Antibody Fv variants against putative 2'-deoxynucleoside 5'-phosphate N-hydrolase 1

Target sequence: MNFYFAGAIRGGRDDAEIYRNIIEFLQSRGTVLTEHVGDETLLQEEQSLSEKEIYARDMRWLEEADLLIAEVSTPSLGVGYELAVAEKLNIPCLCLFRNNKNNSLSAMIAGNSFFKVIVYTSLKEVEKYISHSLQKFFDSKSQINPFS

Starting Fv, with its heavy and light chains each numbered sequentially: VH: QVQLVESGGGVVRPGRSLRLSCAASGFTISSRGMNWVRQAPGKGLEWVAYIKPSNGIKYYRDSVKGRFTISRDDSKNTLYLQMNSLRTEDTAVYYCARPLIPMKKSRQNPNDPEVWGLGTTVTVSS VL: DIVMTQSPLSLSVTPGEPASISCRSSQSLLGFGVINFPDWYLQKPGHSPQLLIYLATQRASGVPDRFSGSGSGTEYTLKISRVEAEDVGVYYCMQVNIGRLTFGQGTKLEIK

All structures and binding outcomes here were predicted by computation, and none was checked by experiment.

1. Changing light Phe37 to Val, in CDR-L1, was predicted to improve binding greatly. The starting design had no reliable pose, whereas in this mutant Val37 rested against the helical target residues Lys52 and Ala56. The aromatic ring may have been too bulky to let the loop settle there. The change was kept.

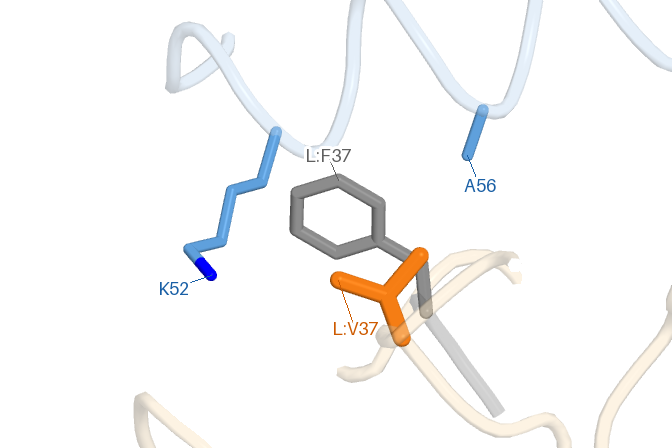
Light Phe37 to Val beside target Lys52 and Ala56, with the old binder overlaid on the new pose, the old side chain gray, the new one orange and the target blue. Throughout, dashed lines are the polar contacts of just the one model drawn; the description keeps to bonds found in a majority of the models.

2. Heavy Lys52 to Arg, in CDR-H2, ranked higher than the best design so far and was carried forward. Lysine had hydrogen-bonded to the backbone of target Glu63. Arginine bonded to the backbones of target Leu62, Glu63 and Ala65, formed a salt bridge with Glu63, and lay against Leu89 and Ile91. Its guanidinium can donate hydrogen bonds in several directions, which probably outweighed the contacts lost elsewhere.

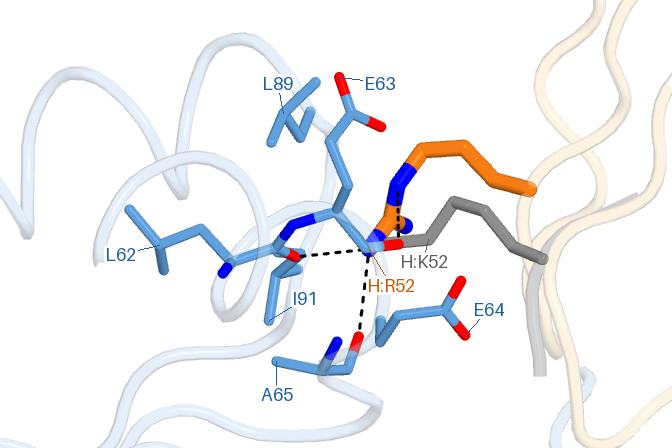
Heavy Lys52 to Arg, with target Leu62, Glu63, Ala65, Leu89 and Ile91.

3. Light Ile35 to Ser, in CDR-L1, was predicted to strengthen binding and was retained. Isoleucine had only grazed target Tyr55, while serine packed against it, although light Val37 lost a backbone hydrogen bond to target Arg60. The smaller residue may have allowed a closer approach.

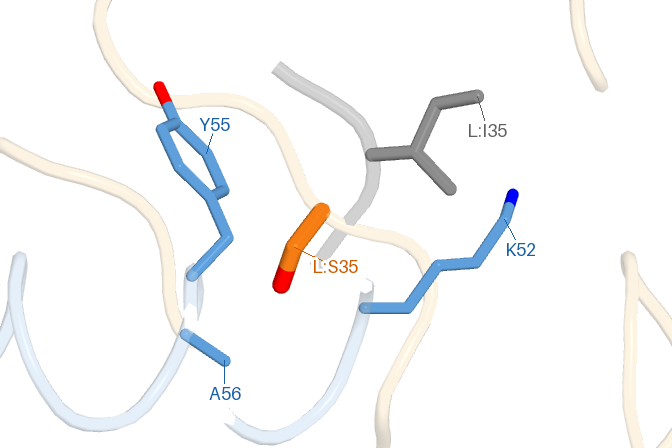
Light Ile35 to Ser near target Lys52, Tyr55 and Ala56.

4. The mutant combining heavy Arg32 to Lys with heavy Arg52 to Val ranked far lower and was dropped. In CDR-H1, lysine kept the positive charge but not the salt bridge to target Glu64. Valine's side chain could not replace arginine's hydrogen bonds to the target backbone, and some packing by CDR-H2 and CDR-H3 also disappeared. Either change could have caused the decline.

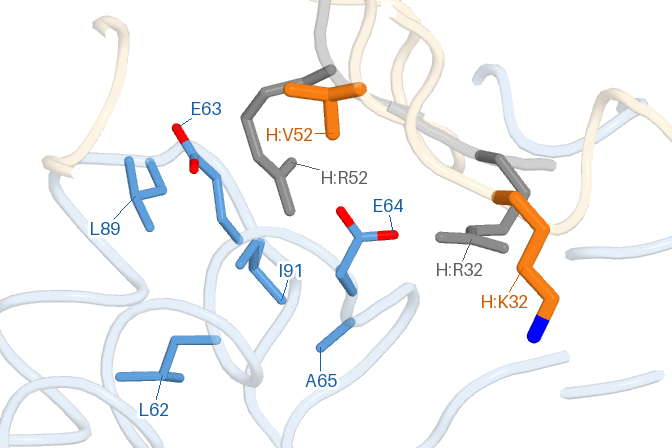
Heavy Arg32 to Lys and Arg52 to Val, with target Leu62 through Ala65, Leu89 and Ile91.

5. Light Gly33 to Leu, in CDR-L1, was predicted to impair binding and was not kept. Glycine had brushed target Tyr55. Leucine reached target Val85, and light Val37 regained its bond to target Arg60. These apparent gains did not explain the outcome.

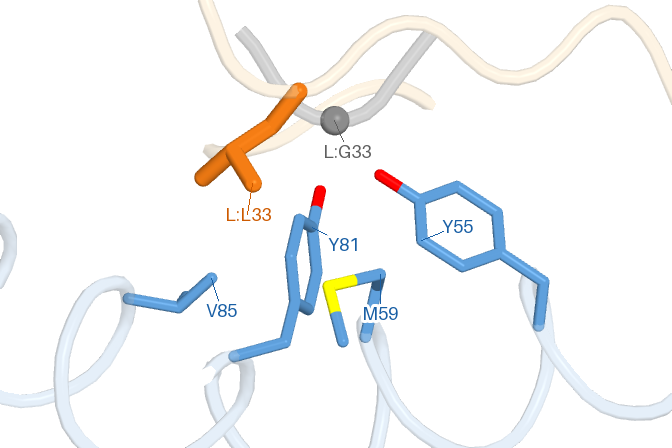
Light Gly33 to Leu among target Tyr55, Met59, Tyr81 and Val85.

6. Heavy Asn55 to Leu, in CDR-H2, was predicted to be severely damaging and was discarded. The amide had hydrogen-bonded to the backbones of target Leu89 and Asn90. Leucine lay instead against target Pro92 and Phe137, and neighboring contacts rearranged. Hydrophobic packing seemed a poor substitute for those directional bonds.

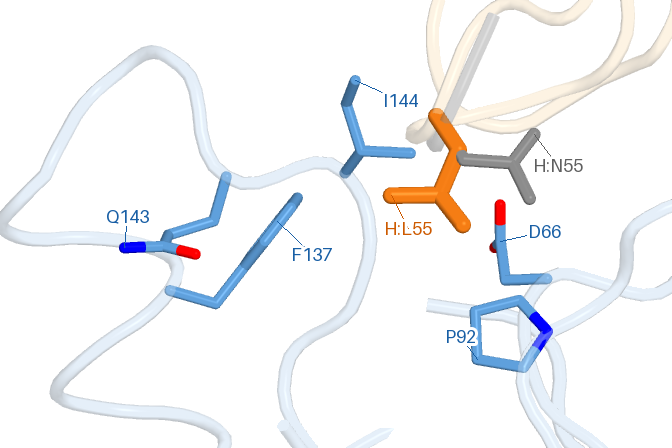
Heavy Asn55 to Leu, overlaid on the new pose, near target Pro92 and Phe137.

7. Light Ala56 to Tyr and light Val96 to Trp, in CDR-L2 and CDR-L3, were together predicted to be tolerated without benefit and were not adopted. Tyrosine packed against target Lys52 and Glu53, where alanine had only skimmed Glu53. Tryptophan extended valine's contact with target Arg60 to Met59 and Glu63. New hydrogen bonds appeared elsewhere, but light Ile98 and Gly99 lost their hold on target Glu63, so gains and losses may have cancelled.

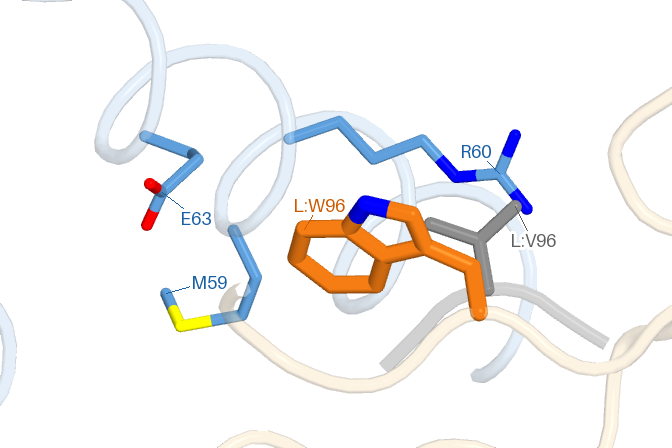
Light Val96 to Trp beside target Met59, Arg60 and Glu63.

8. Heavy Lys104 to Pro with light Val96 to Lys was predicted to be advantageous, and this mutant became the best design so far. In CDR-H3, heavy Lys104 had made no lasting contact, whereas proline met target Thr31, Leu33 and Glu35 and may have stiffened the loop. Light Lys96 packed against target Arg60 as valine had. Neither change was tested alone, so the credit could not be divided.

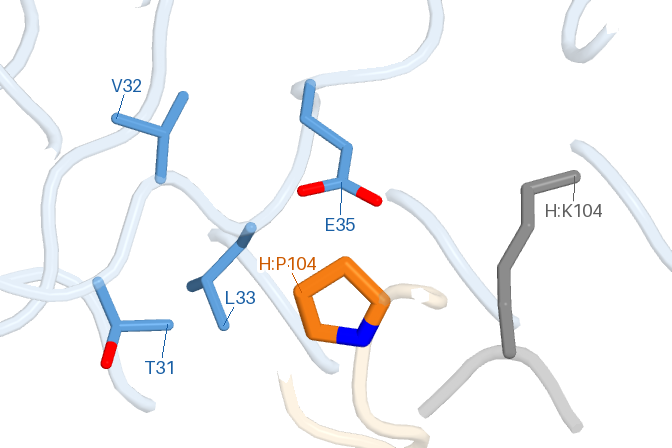
Heavy Lys104 to Pro, overlaid on the new pose, with target Thr31, Leu33 and Glu35.

9. Heavy Ser54 to Gly, in CDR-H2, ranked about level with the best design so far and was left behind. Removing the hydroxyl cost a hydrogen bond to target Asp66. A new salt bridge between heavy Arg107 and target Asp39 may have compensated.

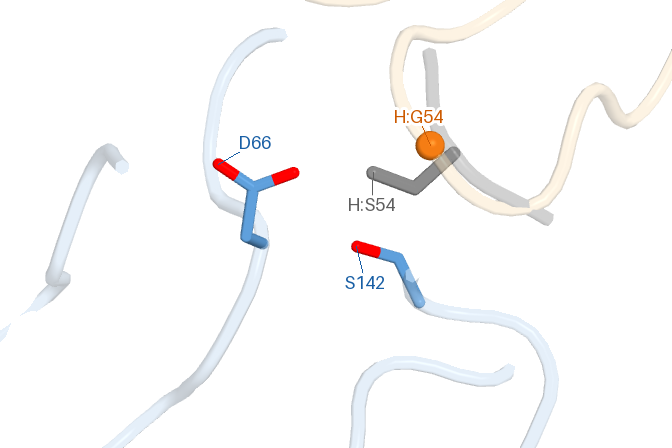
Heavy Ser54 to Gly near target Asp66 and Ser142.

10. Heavy Arg32 to His together with light Gly33 to Ser was predicted to weaken binding sharply, and both were dropped. Histidine, shorter and mostly uncharged, lost the salt bridge to target Glu64. Serine hydrogen-bonded to target Tyr55 and Tyr81, where glycine had made little contact, but its neighbor light Phe32 came away from target Leu89. The new bonds apparently did not offset the losses.

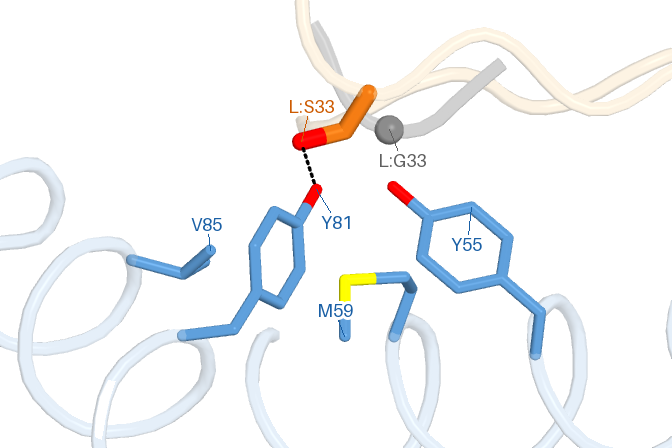
Light Gly33 to Ser among target Tyr55, Met59, Tyr81 and Val85.

11. Heavy Pro53 to Glu, in CDR-H2, with light Tyr54 to Phe, in the framework, ranked much lower and was rejected. Proline had rested on target Glu64. Glutamate put a negative charge beside target Glu64 and Asp66, and heavy Arg32 and Gly33 lost their bonds to Glu64. Repulsion was the likely cause, although the light change, which removed a faint contact with target Arg60, could have contributed.

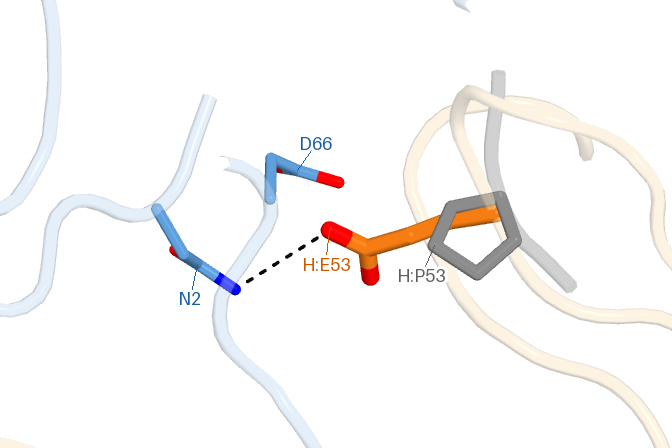
Heavy Pro53 to Glu, overlaid on the new pose, with target Asn2 and Asp66.

12. Heavy Pro53 to Ser with heavy Asn111 to Asp was predicted to impair binding and was set aside. Serine made only glancing contacts where proline had packed against target Glu64. Heavy position 111, in CDR-H3, had no stable contact in either form. Proline's packing or rigidity may have mattered, but an indirect effect of the aspartate remained possible.

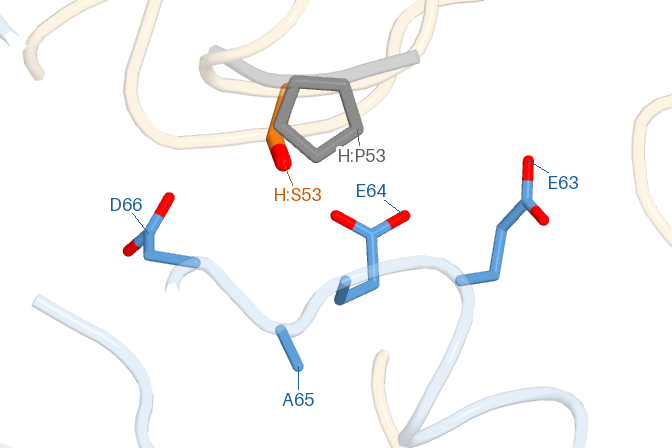
Heavy Pro53 to Ser beside target Glu63 through Asp66.

13. Heavy Arg32 to His alone ranked lower and was not retained. The salt bridge to target Glu64 vanished again, and a new hydrogen bond from heavy Tyr50 to that residue seemed insufficient to replace it. The decline was smaller than in mutant 10, suggesting that light Gly33 to Ser had added to the damage there.

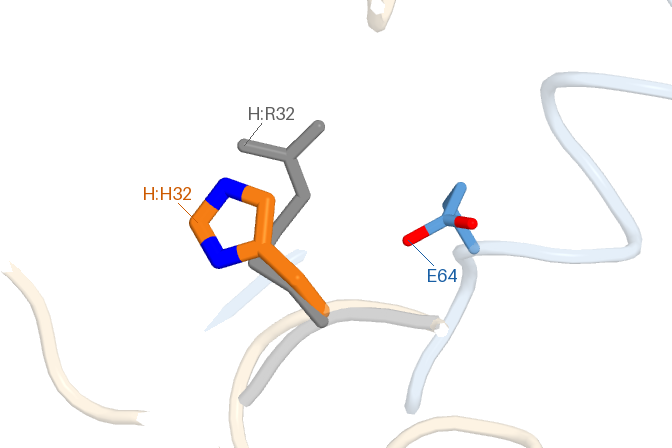
Heavy Arg32 to His next to target Glu64.

14. Heavy Arg52 to Asn with heavy Arg107 to Gln was predicted to weaken binding, so the best design so far stood. The shorter asparagine lost the backbone bonds to target Leu62, Glu63 and Ala65. In CDR-H3, glutamine gave up arginine's hydrogen bond and packing with target Thr31. Both losses could have counted.

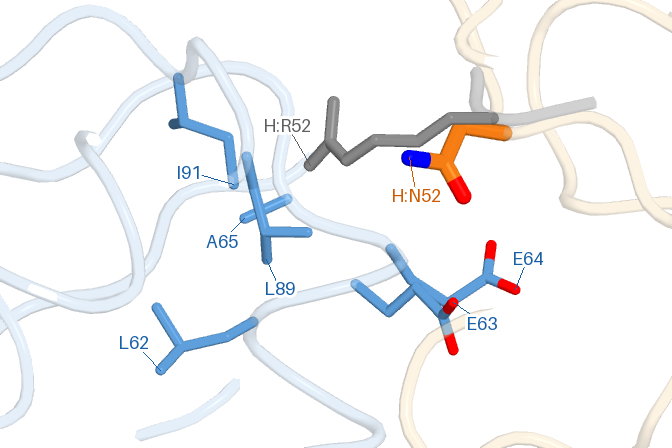
Heavy Arg52 to Asn, with target Leu62 through Ala65, Leu89 and Ile91.

15. Heavy Ser106 to Gly with light Leu55 to Ile was predicted to be tolerated, but brought no gain and was not kept. Glycine lost serine's hydrogen bonds from CDR-H3 to target Glu35, which therefore seemed dispensable. In CDR-L2, isoleucine preserved the packing against target Arg57 and Arg60 while exchanging Ala56 for Glu53.

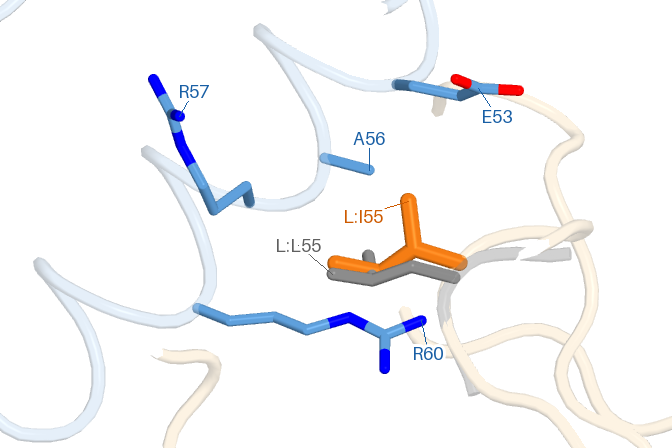
Light Leu55 to Ile against target Glu53, Ala56, Arg57 and Arg60.

16. Heavy Asn55 to Asp was predicted to be damaging and was discarded. The bonds to the backbones of target Leu89 and Asn90 were lost, and heavy Arg52 left its usual backbone partners for target Leu89. Aspartate matches asparagine in size but, like leucine, lacks a side-chain hydrogen-bond donor, which this position probably needed.

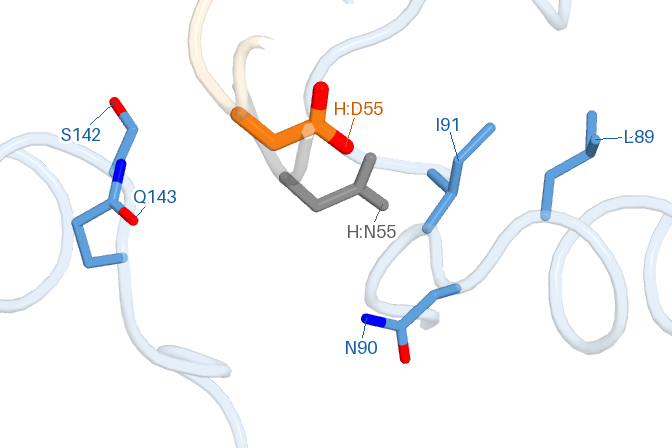
Heavy Asn55 to Asp near target Leu89, Asn90, Ser142 and Gln143.

17. Light Val34 to Ser with light Ala56 to Asn was predicted to improve binding, and both were kept. Light position 34, in CDR-L1, only grazed target Tyr55 before and after. Asparagine turned alanine's marginal contact with target Glu53 into packing and a hydrogen bond, a plausible source of the gain, though no mutant isolated it.

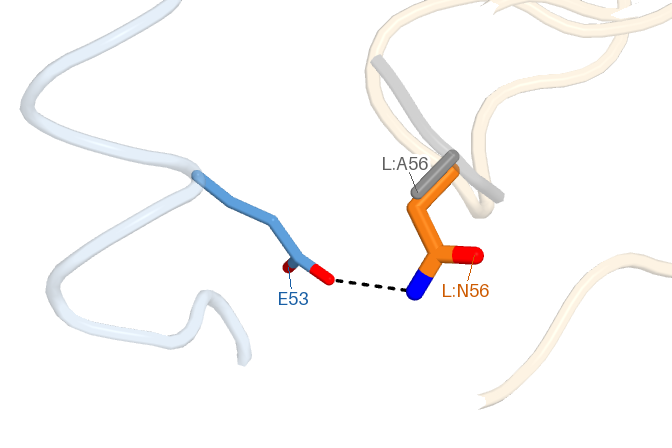
Light Ala56 to Asn beside target Glu53.

Mutant 17 was the best overall, ranking far above the start with a confidently predicted interface. It carried heavy Arg52 and Pro104 and light Ser34, Ser35, Val37, Asn56 and Lys96.

Final sequence: VH: QVQLVESGGGVVRPGRSLRLSCAASGFTISSRGMNWVRQAPGKGLEWVAYIRPSNGIKYYRDSVKGRFTISRDDSKNTLYLQMNSLRTEDTAVYYCARPLIPMPKSRQNPNDPEVWGLGTTVTVSS VL: DIVMTQSPLSLSVTPGEPASISCRSSQSLLGFGSSNVPDWYLQKPGHSPQLLIYLNTQRASGVPDRFSGSGSGTEYTLKISRVEAEDVGVYYCMQKNIGRLTFGQGTKLEIK

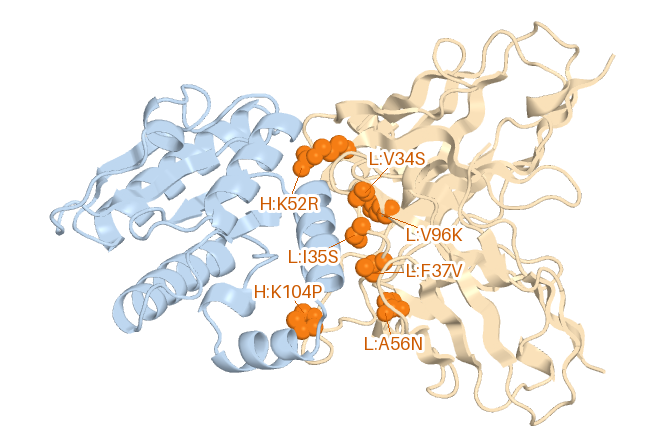
The final complex, with the target pale blue, the binder pale orange and side chains differing from the start as orange spheres.

The predictions favored a heavy chain offering positive charge and hydrogen-bond donors around target Glu63 and Glu64. That meant arginine at heavy 32 for the salt bridge, arginine at 52 and asparagine at 55 for the target backbone, and probably proline at 53 for packing. On the light chain, they favored compact residues near target Lys52 through Ala56: glycine at 33, serine at 35 and valine at 37. Light Phe32 and Ile98 supplied hydrophobic packing around target Leu89, and light Asp39 paired with target Arg60, although these were never varied. Heavy Pro104 and light Asn56 were supported only within paired changes.

The predictions argued against shortening heavy Arg32 or Arg52, placing acidic residues at heavy 53 or 55, and trading the amide at heavy 55 for a hydrophobic group. Extra contacts alone were not enough, since larger side chains at light 33 and paired aromatics at light 56 and 96 brought no predicted benefit.